The target is the phage portal protein from Paenibacillaceae.

Target sequence: MSMKMFFADNAVQAEPQDVVVSDRFLDASGRPAAWKLRAISEELNEEIRGASTKRTKGKGSSGVPELDYNAYLGRMVAACVVYPDLNDAELQQSYGVRGASAVVRKMLLAGEFANLAAKVQEINGFDRDVSEISDEVKN

Starting minibinder sequence: SSDAERKRRLRERFRRLARRYQRGELDIAAARRGAEDLDPTEEFAVLVFLKALERYGAATALLMQDHILEVAFSQ

This is the structural model for those sequences.
């Protein structure tokens, strides 16, 4: 079969990228600690989107799906963070929250979170799609 | 307005467009015409966002919004 390059064992796996997200978390040498970030599969992305989509309740009425974008973004960002482990219970307790999305929002200043979200989108390849669409609009 | 304020207003517009799109209430052609009242940079950003909505849907278009703004405002 000539399609073996598409099999899971032969697919190139992207390594997590080291990214300095914040100057406020220092390593043992006193330098800003790097976070490790990865792309997620479309399967996981679909799961996160579904978990972040609400429906109206009511007997006899059909609800319209409405994306909770802030929940979706937070869950997407948290899923892409390999290190630190945002699911660690002691980490979450130290910030007085539960959940990976909640703890990352507590850890970071607003601008730091915005920059992390932008980097997550780049790692997942969405920046290339924007360039393509931008060229199409110009034409 | 500063570029930061212009981008803030555009993000609010993108969220409204995405919400209407999810509800099946968005007329894309009308939204394009509505963008003609904006300056060329802002109009371009809206047109890119609308095409992203049509191609990828609301969730993905919203994820792209900051990159769209960076491209539009980078001249």
């Amino acid at each position: 079969m000539s399609m073996k390059m598409f099999f899971a064992d032969n697919a190139v796996q992207a390594e997590p990228q080291d990214v300095v997200v914040s100057d406020r978390f220092l390593d043992a040498s006193g330098r800003p600690a790097a976070w490790k970030l990865r792309a997620i599969s479309e399967e996981l992305n679909e799961e996160i989107r579904g978990a972040s989509t609400k429906r109206t309740k009511g007997k006899g009425s059909s609800g319209v799906p409405e994306l909770d974008y802030n929940a979706y973004l937070g869950r997407m960002v948290a899923a892409c963070v390999v290190y630190p482990d945002l699911n660690d219970a002691e980490l979450q307790q130290s910030y007085g929250v539960r959940g990976a999305s909640a703890v990352v929002r507590k850890m970071l200043l607003a601008g730091e979170f915005a920059n992390l979200a932008a980097k997550v989108q780049e790692i997942n390849g969405f920046d290339r799609d924007v360039s393509e669409i931008s060229d199409e609009v110009k034409n | 307005s500063s570029d930061a304020e212009r981008k803030r207003r555009l993000r609010e517009r993108f969220r409204r467009l995405a919400r209407r799109y999810q509800r099946g209430e968005l007329d894309i052609a009308a939204a394009r015409r509505g963008a003609e009242d904006l300056d060329p940079t802002e109009e371009f950003a809206v047109l890119v966002f609308l095409k992203a909505l049509e191609r990828y849907g609301a969730a993905t278009a919203l994820l792209m919004q900051d990159h769209i703004l960076e491209v539009a405002f980078s001249q």

All structures and changes in binding described here come from computational prediction, with none measured at the bench.

## Variant 1

Leucine in place of the binder's Lys51, valine in place of Ala59 and threonine in place of Val71 are predicted to destabilize the complex severely. Originally, Lys51 lies against target Ile133, Glu136 and Val137, and Ala59 against target Arg49 and Tyr72, while Val71 is peripheral. The variant has no reliable docking arrangement, so the cause is unresolved.

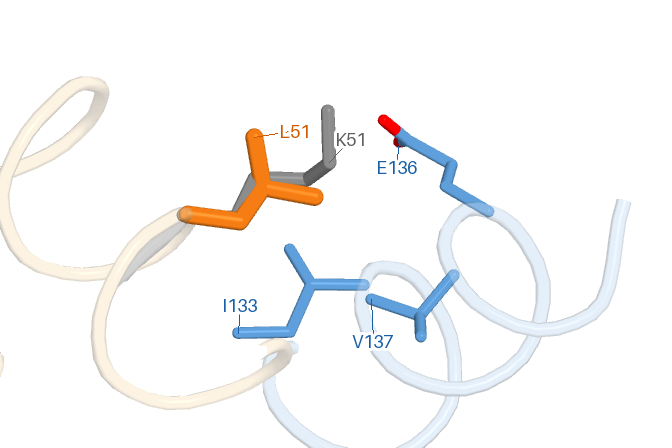
Leucine (orange) in place of Lys51 (gray), with target Ile133, Glu136 and Val137 in blue. Dashes in these pictures mark polar contacts in a single prediction; the text counts only contacts that most of the models share.

## Variant 2

Valine in place of Leu63 scores far below the baseline, still the starting design. Valine keeps leucine's contacts with target Tyr72 and Phe126 and the backbone hydrogen bond to Gln121, and even meets Met76, but binder Ala59 loses Tyr72. The shorter, β-branched side chain may seat helix 4 differently.

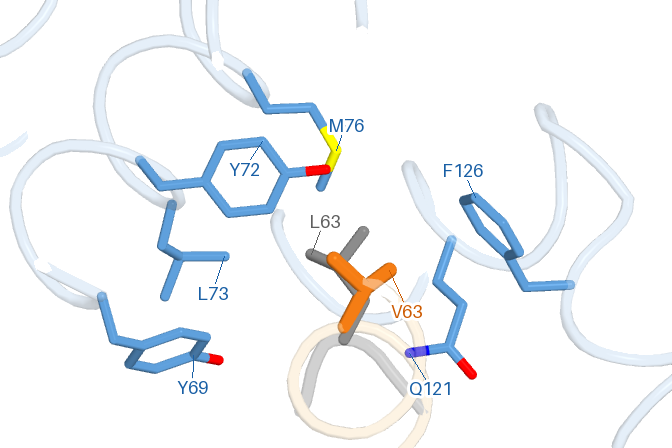
Valine in place of Leu63, with target Tyr72, Met76, Gln121 and Phe126.

## Variant 3

With arginine in place of Asp37, tyrosine in place of Thr60 and leucine in place of Met64, the design scores far below the baseline. Position 37 stays off the interface. Tyr60 gains a hydrogen bond to target Asp129, which Leu64 no longer reaches, and both still meet target Phe126. These modest changes do not explain the loss.

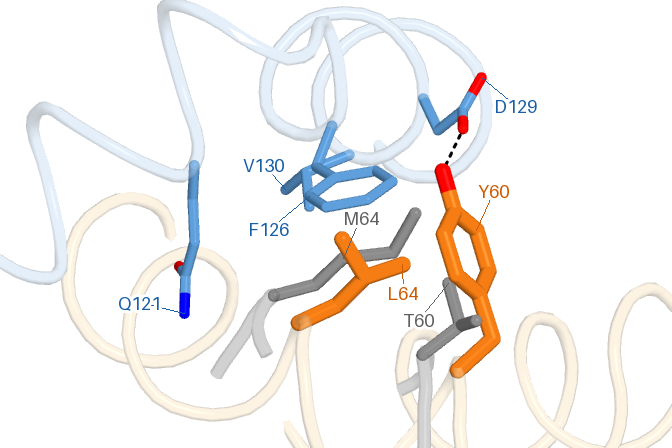
Leucine in place of Met64 and tyrosine in place of Thr60, with target Phe126, Asp129 and Val130.

## Variant 4

Glutamine in place of Arg19, phenylalanine in place of Tyr56 and aspartate in place of Thr60 are predicted to stabilize the complex. Where threonine only touches target Phe126, aspartate adds a salt bridge to target Arg49 and a hydrogen bond to Tyr72. These plausibly outweigh repulsion from nearby target Glu42 and the loss of Arg19's salt bridge to target Glu66. Phe56 keeps tyrosine's contacts. No mutation is tested alone, and all three enter the baseline.

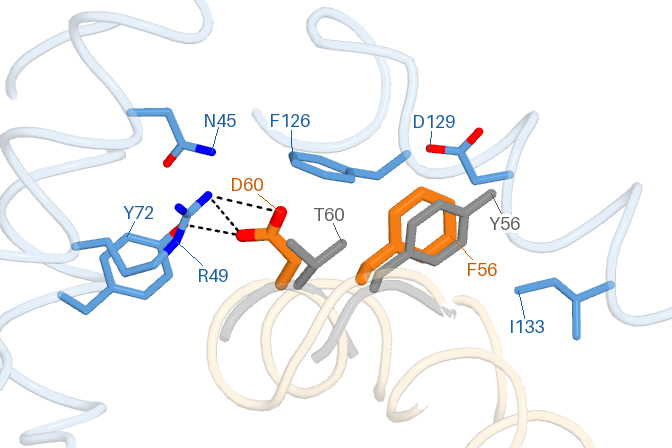
Aspartate in place of Thr60 and phenylalanine in place of Tyr56, with target Arg49, Tyr72, Phe126 and Asp129.

## Variant 5

Isoleucine in place of Val71 scores about level with the baseline and is not kept. The longer side chain rests on target Ser134, which valine only grazes, while binder Gln22 loses its packing against target Leu67.

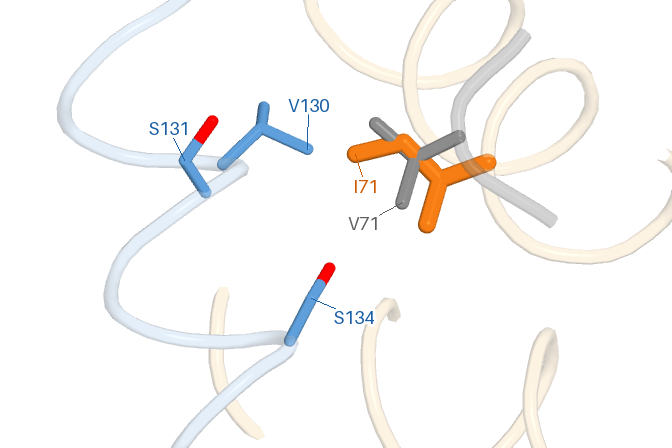
Isoleucine in place of Val71, with target Val130, Ser131 and Ser134.

## Variant 6

Alanine in place of Lys51, tyrosine in place of Phe56 and glycine in place of Asp60 score far below the baseline. Glycine forfeits aspartate's bonds to target Arg49 and Tyr72 and may loosen the helix. Ala51 only brushes target Ile133, and Tyr56 leaves it, though it hydrogen-bonds to target Asp129. Polar and nonpolar losses could both contribute.

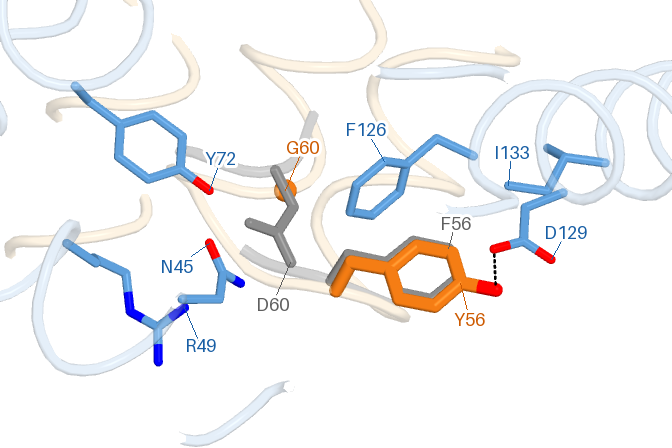
Glycine in place of Asp60 and tyrosine in place of Phe56, with target Arg49, Tyr72, Asp129 and Ile133.

## Variant 7

Tryptophan in place of Phe44, phenylalanine in place of Lys51 and alanine in place of Asp60 are predicted to destabilize the complex greatly. The binder's placement becomes uncertain. Bulkier groups may crowd target Val137, which both Phe44 and Lys51 touch, and alanine cannot pair with target Arg49.

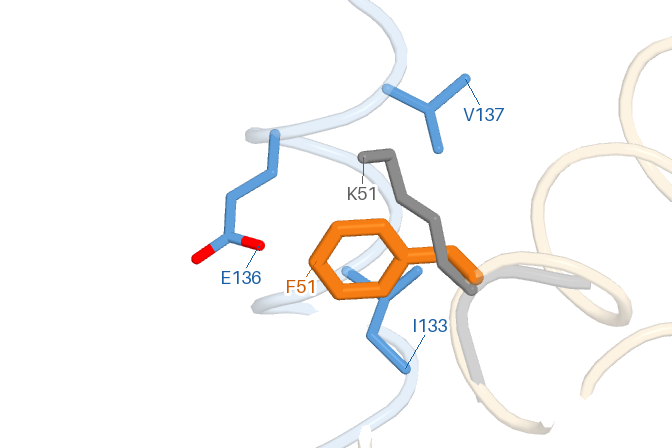
Phenylalanine in place of Lys51, with target Ile133, Glu136 and Val137.

## Variant 8

A variant with glycine in place of Arg23, isoleucine in place of Phe44 and alanine in place of Leu63 scores far below the baseline. Each side chain shrinks: position 23 loses its salt bridge to target Glu66, position 44 scarcely reaches target Val137 and Lys138, and position 63 leaves target Tyr72. The interface is probably underfilled.

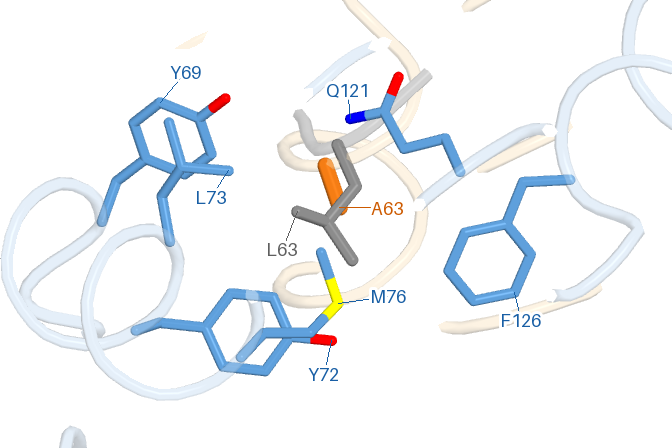
Alanine in place of Leu63, with target Tyr72, Gln121 and Phe126.

## Variant 9

Glycine in place of Gln22, histidine in place of Phe56 and phenylalanine in place of Met64 are predicted to destabilize the complex sharply. Gly22 loses the hydrogen bond to the backbone of target Leu67, and His56 loses target Ile133. Phe64 keeps methionine's partners, but its ring may disturb target Phe126, which binder Asp60 no longer touches.

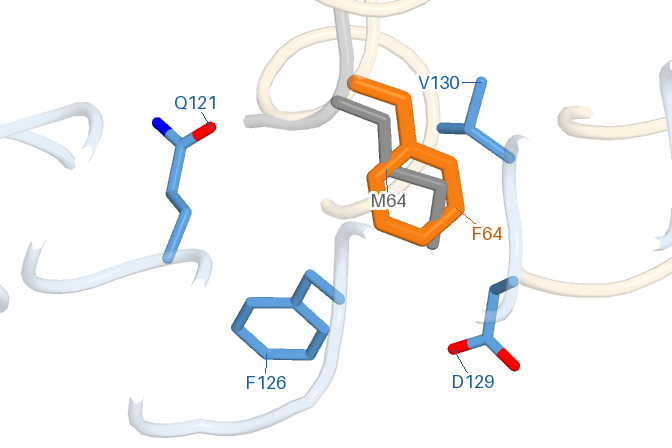
Phenylalanine in place of Met64, with target Phe126, Asp129 and Val130.

## Variant 10

With lysine in place of Arg23, isoleucine in place of Leu63 and glycine in place of Met64, the design scores far below the baseline. No dependable bound structure emerges. Leu63 and Met64 normally share target Phe126, so reshaping one side chain and removing the other may undo this hydrophobic cluster.

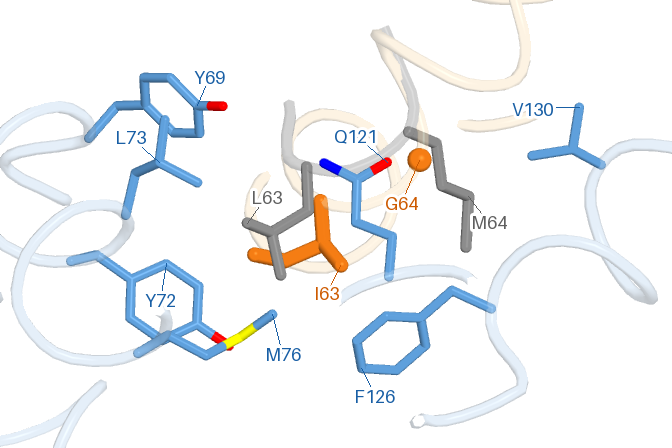
Isoleucine in place of Leu63 and glycine in place of Met64, with target Tyr72, Phe126 and Val130.

## Variant 11

Glutamine in place of Leu17 leaves predicted stability essentially unchanged, and the baseline stands. Neither residue makes lasting contact with the target from this site on helix 1, which likely explains the tolerance.

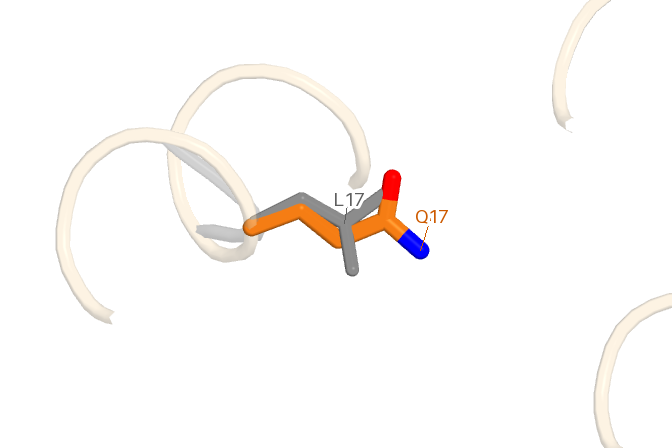
Glutamine in place of Leu17, with no target residue near enough to show.

## Variant 12

Glutamate in place of Arg55, serine in place of Asp60 and proline in place of Gln65 are predicted to destabilize the complex severely. The binder cannot be placed reliably, but chemistry suggests three liabilities: Glu55 could repel arginine's former partner, target Glu136; serine offers no charge to target Arg49; and proline may distort helix 4.

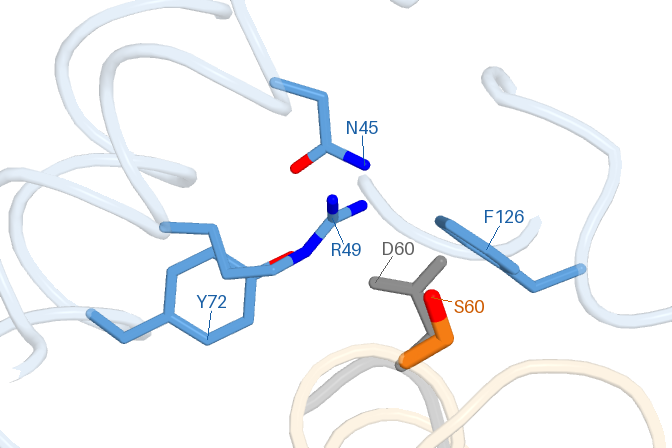
Serine in place of Asp60, overlaid on the baseline's pose, with target Asn45, Arg49, Tyr72 and Phe126.

## Variant 13

Lysine in place of Leu62 scores far below the baseline. Leucine lies against target Tyr69 and hydrogen-bonds to it through the backbone, whereas the variant has no well-defined binding mode. As the sole mutation, it suggests that this ring needs a nonpolar neighbor.

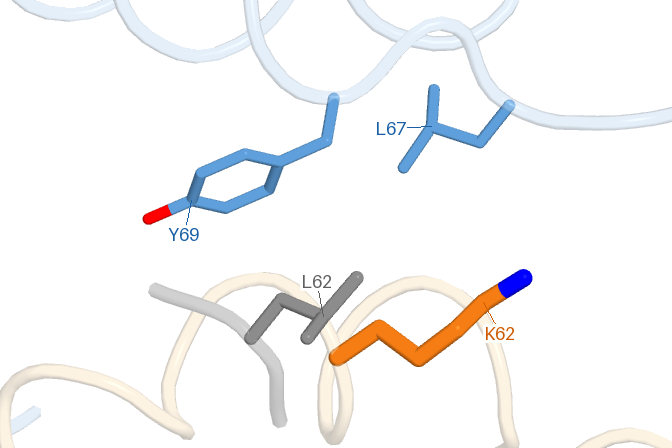
Lysine in place of Leu62, with target Leu67 and Tyr69.

## Variant 14

Lysine in place of His67 scores above the baseline and is carried forward. It gives up histidine's contact with target Gln121, keeps Asp127 and Val130, and adds a salt bridge to Asp127. Lysine seems suited to this mixed surface, offering methylene groups to the valine and a positive tip to the aspartate.

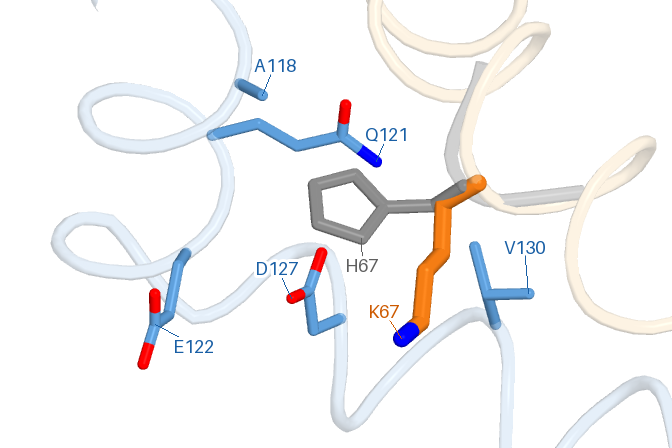
Lysine in place of His67, with target Gln121, Asp127 and Val130.

## Variant 15

Tyrosine in place of Gln65 is predicted to destabilize the complex greatly. Both residues merely skim target Tyr69, yet binder Leu62 loses its hydrogen bond to Tyr69, Lys67 its salt bridge to target Asp127, and Gln22 its contact with target Pro65. Such scattered losses suggest that the ring shifts the whole binder.

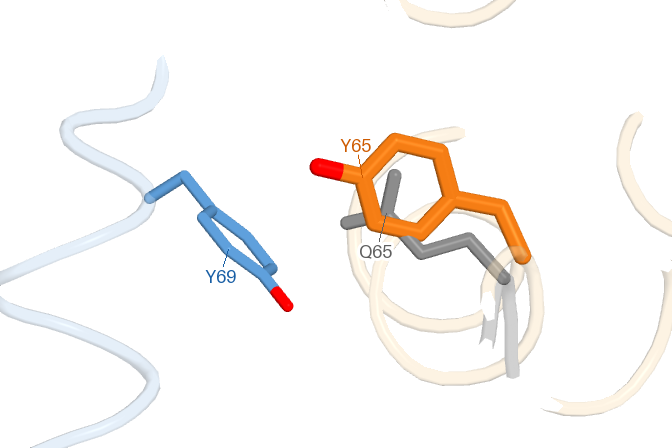
Tyrosine in place of Gln65, with target Tyr69.

## Variant 16

Glycine in place of Arg23, tryptophan in place of Phe44 and glutamate in place of Arg55 score far below the baseline. The modelled arrangement is too uncertain to read. Removing the arginines that pair with target Glu66 and Glu136 is a plausible cause, as is tryptophan's bulk.

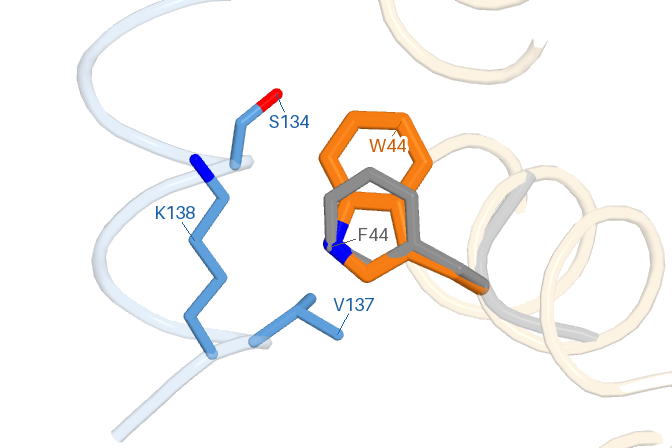
Tryptophan in place of Phe44, overlaid on the baseline's pose, with target Ser134, Val137 and Lys138.

## Variant 17

Together, glycine in place of Phe56, tyrosine in place of Leu63 and phenylalanine in place of Val71 are predicted to destabilize the complex severely. No trustworthy docking results. Glycine cannot cover target Ile133 as phenylalanine does, and tyrosine may overfill leucine's space beside target Tyr72 and Phe126.

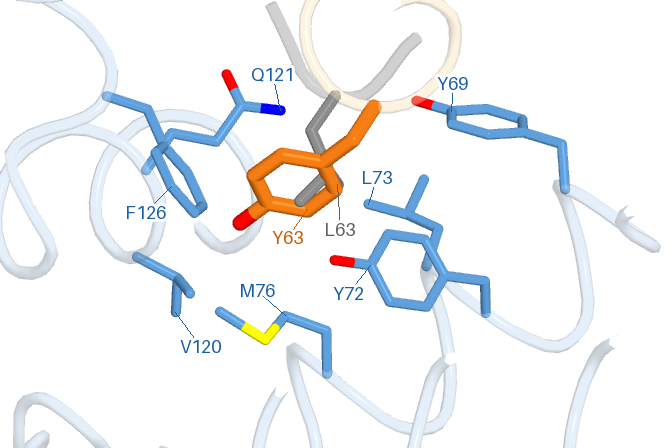
Tyrosine in place of Leu63, with target Tyr72, Met76 and Phe126.

## Variant 18

With glycine in place of both Asp37 and Asp60, and phenylalanine in place of Lys67, the variant scores far below the baseline. Phe67 spreads onto target Ala118, Gln121 and Glu122 but cannot form the Asp127 salt bridge, while Gly60 abandons target Asn45, Arg49, Tyr72 and Phe126. Broader packing apparently fails to compensate.

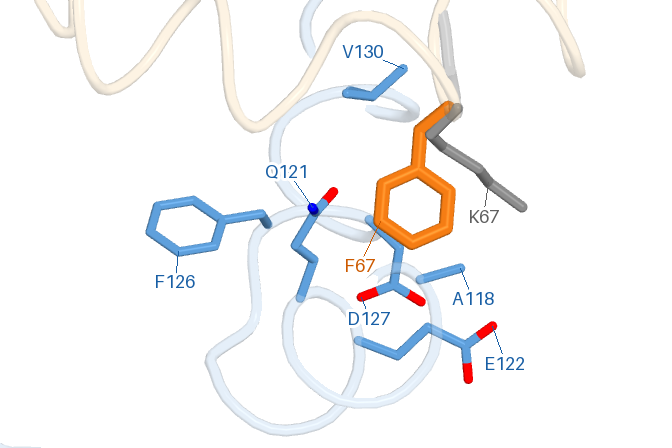
Phenylalanine in place of Lys67, with target Ala118, Gln121, Glu122 and Asp127.

## Variant 19

Glutamine in place of Leu17, leucine in place of Gln22 and lysine in place of Phe56 are predicted to stabilize the complex, and all are retained. Lys56 trades packing for a salt bridge with target Asp129. Leu22 lies along target Pro65, Glu66 and Leu67, while binder Gln19 takes over the hydrogen bond to Leu67's backbone. Since Gln17 alone is neutral in variant 11, the gain probably comes from one or both of the others.

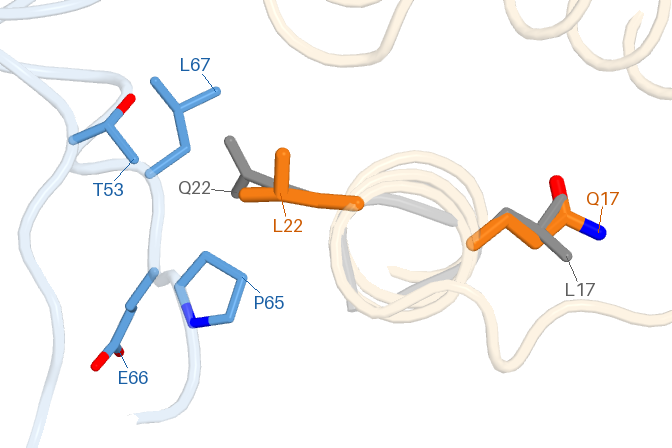
Leucine in place of Gln22 and glutamine in place of Leu17, with target Pro65, Glu66 and Leu67.

## What the predictions favor

Variant 19 is the best design overall and scores far above the start, carrying Gln17, Gln19, Leu22, Lys56, Asp60 and Lys67.

Its sequence: SSDAERKRRLRERFRRQAQRYLRGELDIAAARRGAEDLDPTEEFAVLVFLKALERKGAADALLMQDKILEVAFSQ

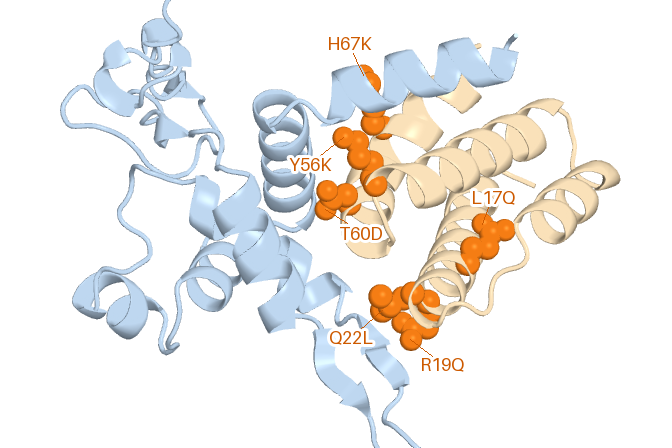
The whole complex, with the target pale blue, the binder pale orange and side chains changed from the start as orange spheres.

The predictions favor a closely fitted nonpolar center on binder helix 4: Leu62 against target Tyr69, Leu63 against target Tyr72, Met76 and Phe126, and Met64 against target Phe126 and Val130. The evidence is most direct for the leucines, where single mutations are costly. On the flanks, binder Phe44, Leu47 and Val48 cover target Val137, while binder Leu22 and Gln19 engage the target strand around Leu67.

Around this center, complementary charges are favored: aspartate at binder position 60 for target Arg49, and basic residues at 55, 56 and 67 for target Glu136, Asp129 and Asp127, respectively. Of these, only Lys67 is tested alone.

The predictions argue against valine at binder position 63, lysine at 62 and tyrosine at 65. Less directly, the combined mutations caution against glycine at contact sites, tryptophan at 44 and removing the charge at 60.